The target was a DUF4362 domain-containing protein from Bacillales: MKKFVTYISVALLVLTLTACNKSNGKESTPATDNPKKPYRSEEAITNGDVVNLQGKISNLDKFERFVANVESGKKDKIRITMYTDEGDPIFRNLDYNGEKIQYTYDNSQDAFAGSDKGKQSTTCSKIEKKDIDKGVEYRLSGCSSEVGNTFYFRVEK

The starting binder was a nanobody, numbered sequentially along its chain: QVQLQQSGGGLVQAGGSLRLSCAASGRISDGYSMGWFRQAPGKEREFVGGIFWPTGFTTYADSVRGRFTISRDDAKATVYLQMNSLKPEDTAVYYCATSRGYFATLSVGSVSIWGQGTQVTVSS

Structure prediction before any mutation:
Amino acid sequence: MKKFVTYISVALLVLTLTACNKSNGKESTPATDNPKKPYRSEEAITNGDVVNLQGKISNLDKFERFVANVESGKKDKIRITMYTDEGDPIFRNLDYNGEKIQYTYDNSQDAFAGSDKGKQSTTCSKIEKKDIDKGVEYRLSGCSSEVGNTFYFRVEK
Amino acid sequence: QVQLQQSGGGLVQAGGSLRLSCAASGRISDGYSMGWFRQAPGKEREFVGGIFWPTGFTTYADSVRGRFTISRDDAKATVYLQMNSLKPEDTAVYYCATSRGYFATLSVGSVSIWGQGTQVTVSS
Repeated sequence: MKKFVTYISVALLVLTLTACNKSNGKESTPATDNPKKPYRSEEAITNGDVVNLQGKISNLDKFERFVANVESGKKDKIRITMYTDEGDPIFRNLDYNGEKIQYTYDNSQDAFAGSDKGKQSTTCSKIEKKDIDKGVEYRLSGCSSEVGNTFYFRVEK
Repeated sequence: QVQLQQSGGGLVQAGGSLRLSCAASGRISDGYSMGWFRQAPGKEREFVGGIFWPTGFTTYADSVRGRFTISRDDAKATVYLQMNSLKPEDTAVYYCATSRGYFATLSVGSVSIWGQGTQVTVSS
């Protein structure tokens, strides 16, 4: 039988964020939705997530706002949601506190994720843009751990 | 479901080189890693190295760092293991693997799909 993600819900929460990596899904901050419910892309878009579906990006303005706010030293946070081939969400959360970006890679809802299933976090100093043949790519730099190497965001054209 | 087809391997003298290939039968999605494990006779299967597909970030076991290099061909959905300065201790069956996650320090239990295995034998 395939691994099941116990997972993210959309309700009240006070943070009991476990530091660093492996937070159990019950520590999710903004939401306590029933983990058995699919977190569909339409719902993610409506909730304000930045969503990339095979190159079609919704709520791109929120990503652009986040980048601008980091450059100007203003606090901001966003969630970027992408999907596995099976339709399970992968969350990349960015939380800029005015000095550092806290980045969380969250595959807790991926039914096929392995033993590293859960949330993994790092603190990074910059988000960097570079031109690529088909547009631009953003990466994180100055990160305290290799978790930062799971972040990317591509805007084509 | 993705299937993995391995090629390469064989017999080589110590100090020599070999290149292993592993082609995935389908599209590689976000959150996906590919990598290599090996199993010597009488030993547990151990991680050799891996690559996080979306960003190309690579990691290696200490025993092979500096001698083995992982690369990929994104268009062919293929990962390669270039093995240089081979030692008799590198003799093993090498397995390509996929995982949904980050490959650093992963165990065998994190792998979702295995390749069929290929023998590498390094003679002294």

All structures and binding outcomes described here were predicted by computation, not measured in a laboratory.

In trial 1, the P54T and L106M variant was predicted to be a far worse binder than the working design, then the starting nanobody. In CDR2, P54 had rested against target Y152 and made a backbone hydrogen bond to target R154, while L106 in CDR3 had touched target D116. The variant could not be placed reliably on the target, so contacts could not explain the loss or assign it to either edit.

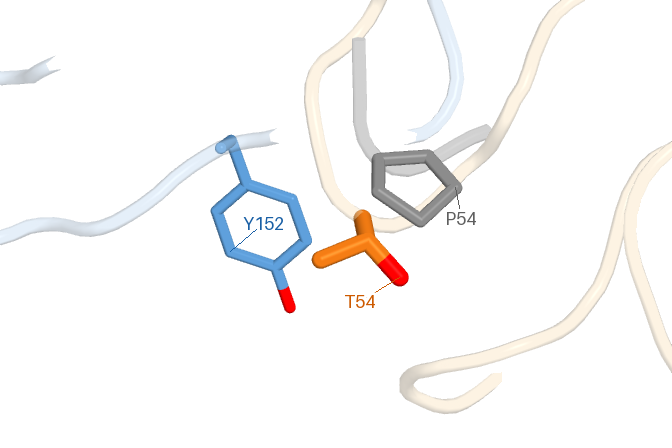
P54T beside target Y152, with the old side chain gray, the new one orange and target residues blue. Dashes in these pictures mark polar contacts in a single prediction; the text goes by what most predictions agree on, which may be fewer bonds.

In trial 2, the binder bearing D30L and Y102N was predicted to stick to the target about as well as the working design, which was kept. In CDR1, leucine gave up D30's salt bridge to target R92 and its contacts with target Y152. In CDR3, N102 replaced a backbone hydrogen bond to target D116 with a hydrogen bond to target T150 and packing against target Y105. The pose shifted, and gains may have offset losses.

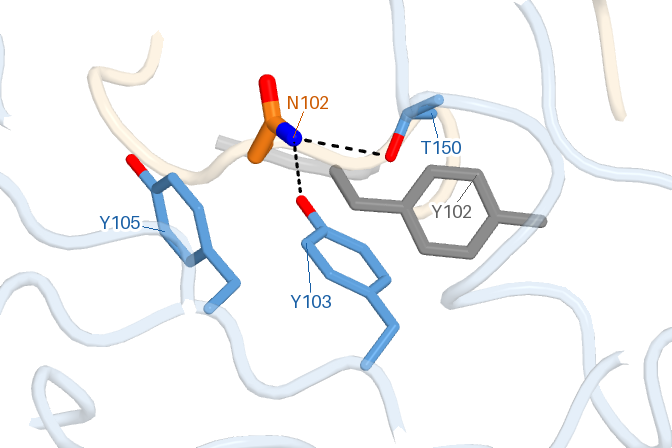
Y102N with target Y103, Y105 and T150, the old binder overlaid on the new pose.

When trial 3 introduced F52P and T55P, the computed verdict for binding was a large impairment. In CDR2, F52 had leaned on target T150, while T55 had touched target R139 and Y152 and hydrogen-bonded to the backbone of target N149. No dependable pose emerged. Proline restricts the backbone and lacks an amide hydrogen, so the pair may have distorted the loop.

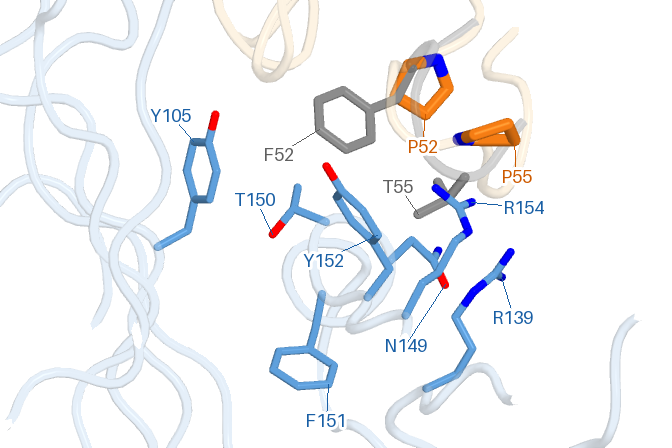
F52P and T55P overlaid on the earlier pose, with target residues including R139, N149, T150 and Y152.

In trial 4, the S99G and L106R variant was predicted to be a far better binder and became the working design. Where L106 had touched target D116, R106 formed a salt bridge with E146 on a target helix. A positive charge plausibly suited this acidic neighbourhood better than leucine. Binder position 99 made no lasting contact before or after, though glycine might have helped CDR3 rearrange. In the shifted pose, binder D30 paired with target R154, binder F52 moved from target T150 to Y152, and binder Y102 gained a hydrogen bond to target N149.

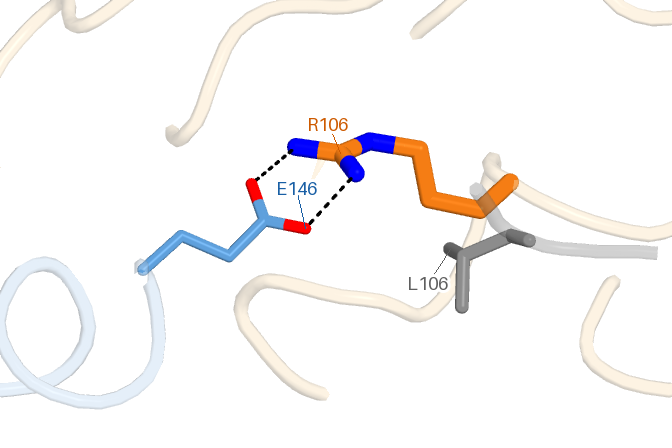
L106R with target E146, the old binder overlaid on the new pose.

In trial 5, the binder bearing D30N and Y102F was predicted to stick less well than the working design. Neutral N30 hydrogen-bonded to target Y152 in place of the salt bridge to target R154. F102 still lay against target E146, N149 and T150 and gained a backbone hydrogen bond to target D116, but lost tyrosine's hydrogen bonds to E146 and N149. The missing charge, the missing hydroxyl or both could have been responsible.

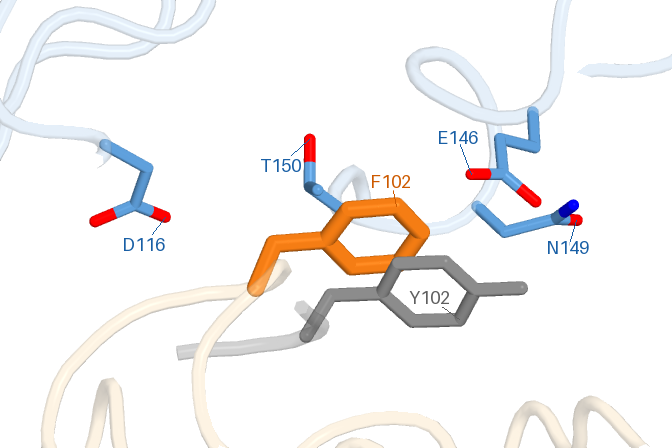
Y102F with target D116, E146, N149 and T150.

When trial 6 introduced D30E and Y102R, the predicted verdict was a large impairment. The pose moved, and the longer E30 paired with target R92 instead of R154, also touching target M82, Y83 and I90. R102 hydrogen-bonded to target D116 and Q120 rather than E146 and N149. The new contacts apparently did not compensate for the arrangement they displaced.

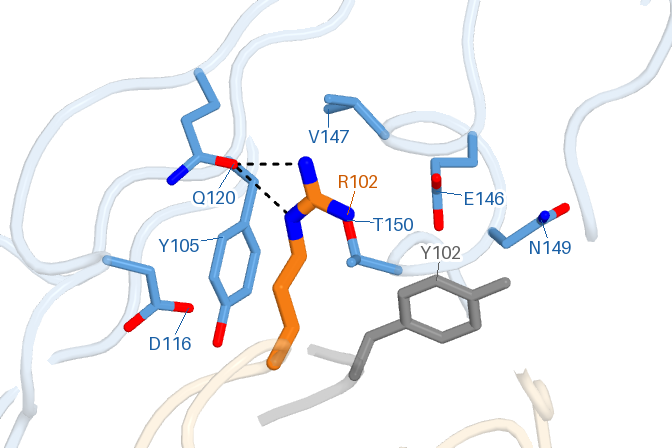
Y102R with target residues including D116, Q120, E146 and N149.

In trial 7, the P54G and F103L variant was predicted to be about as good a binder as the working design, so neither edit was carried forward. G54 kept the backbone hydrogen bond to target R154, which needed no side chain, but lost contact with target Y152. In CDR3, F103 had spanned target D116, E146, V147 and T150, whereas L103 reached only D116. Binder Y102 also lost its hydrogen bonds to target E146 and N149. New contacts, including binder T55's hydrogen bond to the target N149 backbone, may have compensated.

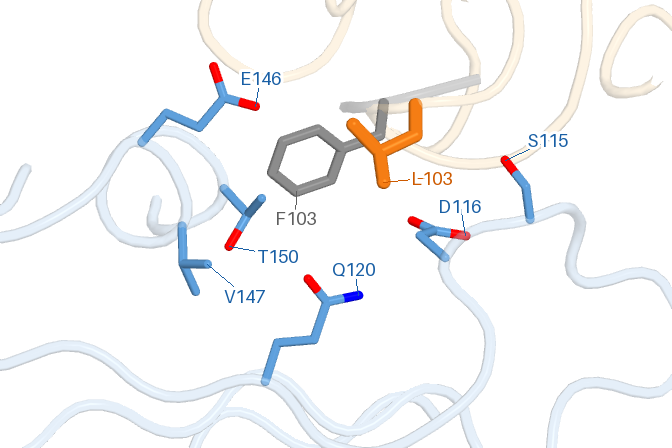
F103L with target residues including D116, E146, V147 and T150.

In trial 8, the binder bearing F57W and Y102F was predicted to stick far worse than the working design. In CDR2, W57 touched target N149 just as F57 had. F102 again lacked the hydrogen bonds to target E146 and N149, and binder D30 lost its salt bridge to target R154. These losses resembled those of trial 5. Tryptophan's bulk may have added a penalty, but the contacts did not explain the steeper fall.

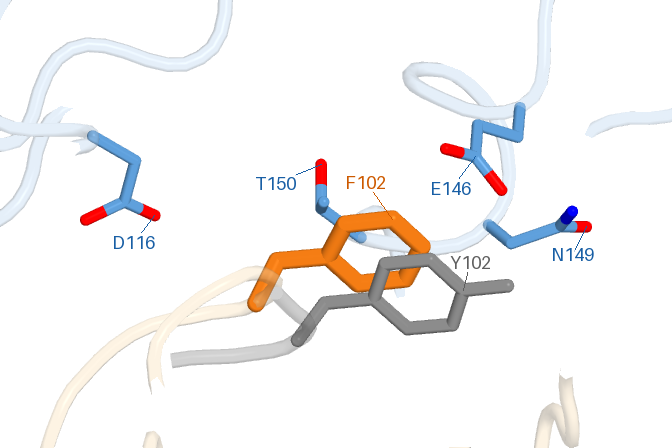
Y102F beside target D116, E146, N149 and T150.

When trial 9 introduced Y102F and F103G, the computed verdict was essentially no change, and the working design stayed. F102 retained packing against target E146 and T150, while G103 traded the ring's contacts for a backbone hydrogen bond to target D116. The pose shifted, taking binder D30 to target R92 and binder F52 to target Y105 and T150. Losing the tyrosine hydroxyl therefore seemed tolerable in some settings, perhaps when the loops could resettle.

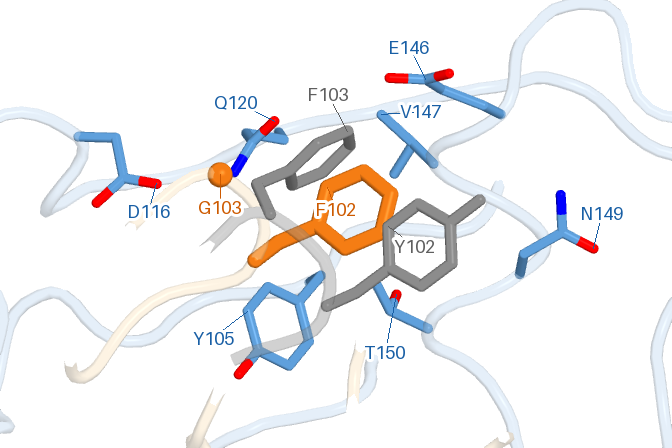
Y102F and F103G with target residues including D116, E146, N149 and T150.

In trial 10, the Y102R and S107N variant was predicted to be a far worse binder than the working design. In CDR3, S107 had only grazed target S115, and N107 found no stable partner. R102 again bonded to target D116 and Q120 instead of E146 and N149, the pose moved, and binder D30 parted from target R154. The echo of trial 6 suggested that arginine fitted poorly here despite the nearby acids, although neither trial isolated it.

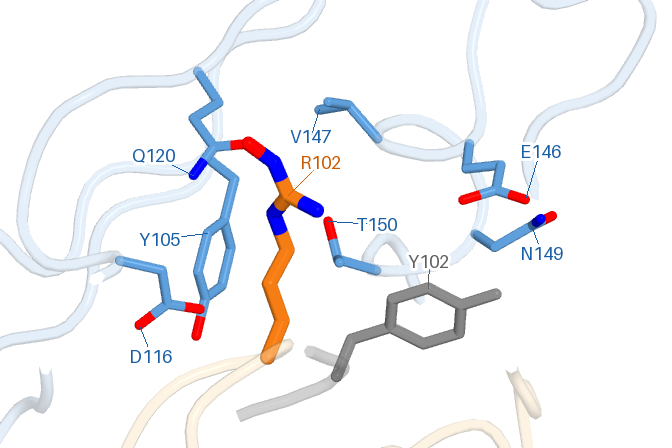
Y102R among target residues including D116, Q120, E146, N149 and T150.

In trial 11, the binder bearing F103I and S110A was predicted to stick less well than the working design. I103 kept contact with target D116 but no longer reached target E146, V147 or T150, and the pose shifted. Further along CDR3, alanine removed the hydrogen bond from S110 to target S115. Since L103 had lost similar packing without a net penalty, the missing serine hydroxyl or isoleucine's branching near the backbone may have mattered.

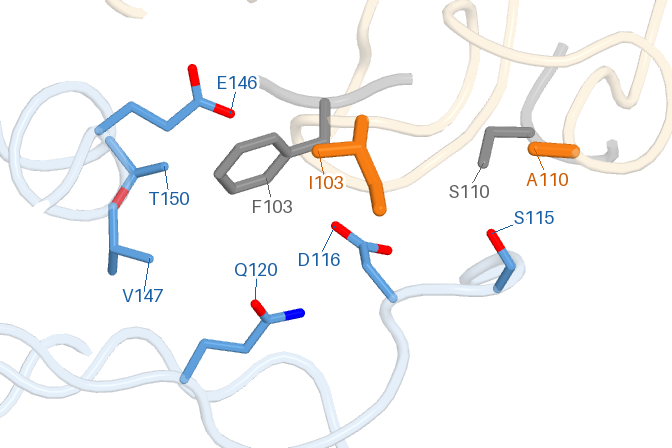
F103I and S110A with target residues including S115, D116, E146 and T150.

When trial 12 introduced F52I and R100K, the predicted verdict was a large impairment. I52 touched target N149 instead of Y152. In CDR3, R100 had formed salt bridges with target E86 and D110 while lying against target T84 and F112. K100 kept the contacts with D110 and F112 but lost E86 and T84. Arginine's broad charged group probably spanned the acids better than lysine's compact tip, though the lost ring at binder position 52 could also have contributed.

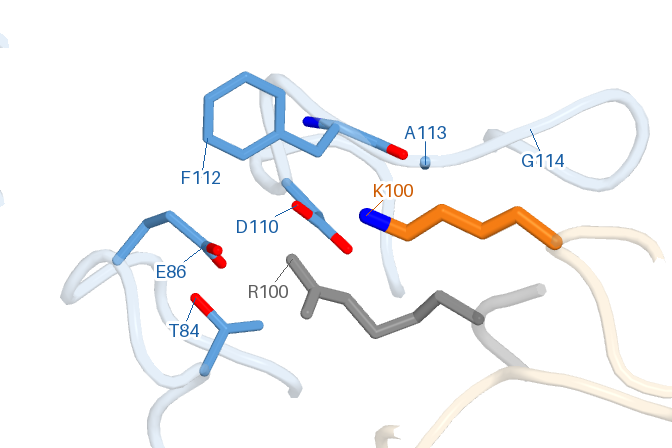
R100K with target residues including T84, E86, D110 and F112.

In trial 13, the R100N and S110N variant was predicted to be a worse binder than the working design. Short, neutral N100 offered only a hydrogen bond to target D110, giving up arginine's salt bridges and packing. Binder N110 hydrogen-bonded to target S115 and to the target backbone at S115 and D116. Those bonds may have softened the loss at binder position 100.

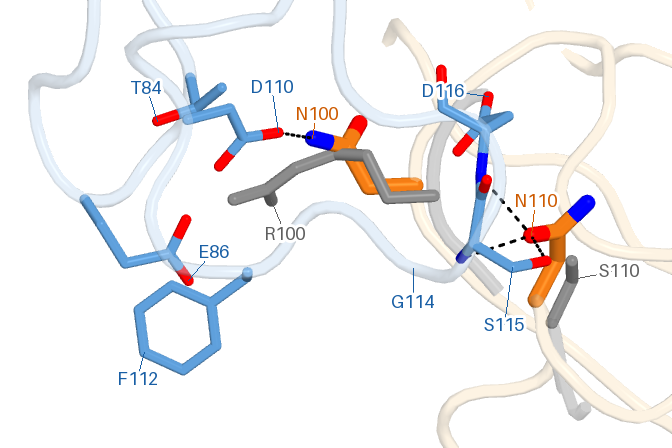
R100N and S110N with target residues including E86, D110, S115 and D116.

In trial 14, the binder bearing F57M and G109D was predicted to stick better than the working design and replaced it, retaining S99G and L106R. M57 touched target N149 as F57 had, and position 109 in CDR3 had no persistent target contact as either glycine or aspartate. The contacts therefore did not explain the gain. Flexible methionine might have fitted more comfortably, or aspartate might have influenced the loop's shape.

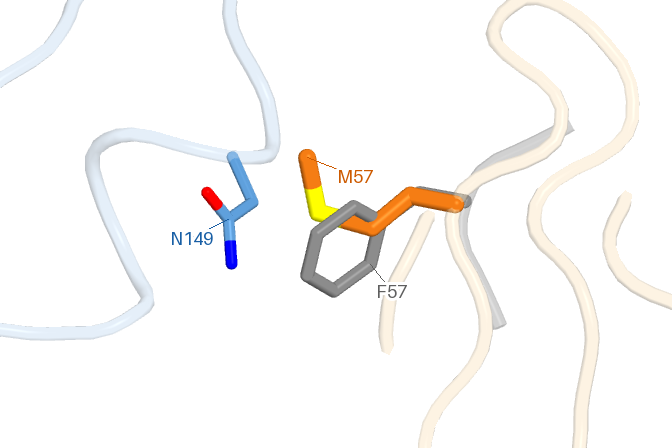
F57M with target N149.

When trial 15 introduced S29Q and R106L, the computed verdict was a large impairment relative to the new working design. In CDR1, S29 had hydrogen-bonded to target D85, which the longer Q29 merely brushed. L106 lost the salt bridge to target E146 and found no steady replacement. The pose shifted, and binder Y102 also lost its hold on E146. Together with trial 4, this suggested that R106 helped anchor the pose, although another edit accompanied it each time.

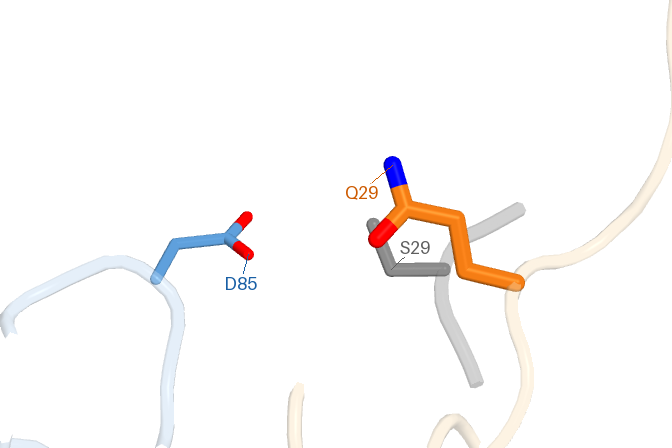
S29Q with target D85.

In trial 16, the M57F and F103G variant was predicted to be a far worse binder than the working design. F57 touched target E146 as well as N149, while G103 exchanged packing against target D116, E146 and T150 for a backbone hydrogen bond to D116. As the pose shifted, binder D30 switched from target R154 to R92, and binder F52 from target Y152 to T150. Similar changes had been tolerated in trial 9, so the effect of F103G may have depended on the surrounding binder residues.

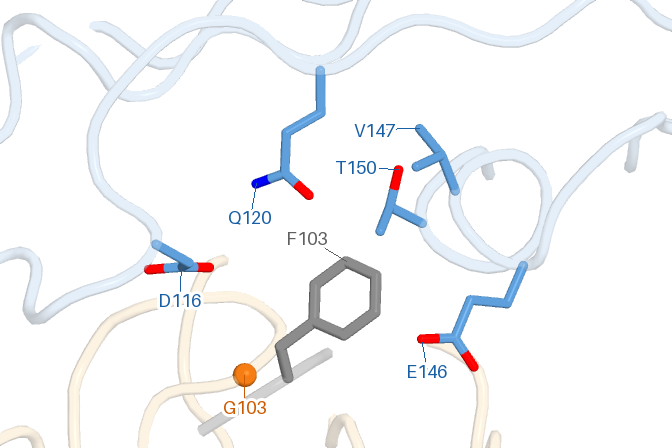
F103G with target D116, Q120, E146, V147 and T150.

The best design overall came from trial 14 and carried F57M, S99G, L106R and G109D. It had a confidently modelled interface and was predicted to bind far better than the starting nanobody.

Its sequence was: QVQLQQSGGGLVQAGGSLRLSCAASGRISDGYSMGWFRQAPGKEREFVGGIFWPTGMTTYADSVRGRFTISRDDAKATVYLQMNSLKPEDTAVYYCATGRGYFATRSVDSVSIWGQGTQVTVSS

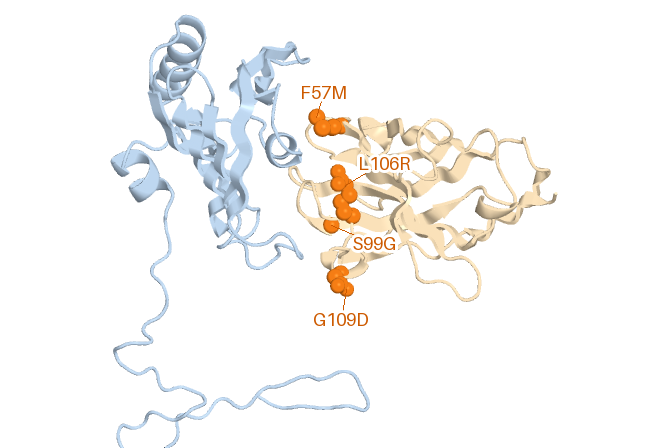
The whole final complex, with the target pale blue, the binder pale orange and side chains that differ from the start as orange spheres.

For this target, the predictions favored arginines in CDR3 facing acidic residues: binder R100 between target E86 and D110, and binder R106 against target E146. Beside them, aromatic Y102 and F103 of the binder covered the target's helical surface around E146 and T150, with the tyrosine hydrogen-bonding to E146 and N149, although both rings were replaceable in some combinations. Binder D30, F52, P54 and T55 gathered around target Y152, with the short acid D30 pairing with target R154. Small hydroxyl side chains at binder S29 and S110 supplied hydrogen bonds to target D85 and S115, respectively. Binder M57, which lay against target N149, was favored jointly with D109, as G99 was with R106.

The predictions disfavored variants with arginine at binder position 102, prolines at 52 and 55, tryptophan at 57, or a replacement for R100 or R106. Because every trial paired its edits, these preferences were firmer for the combinations than for any single residue.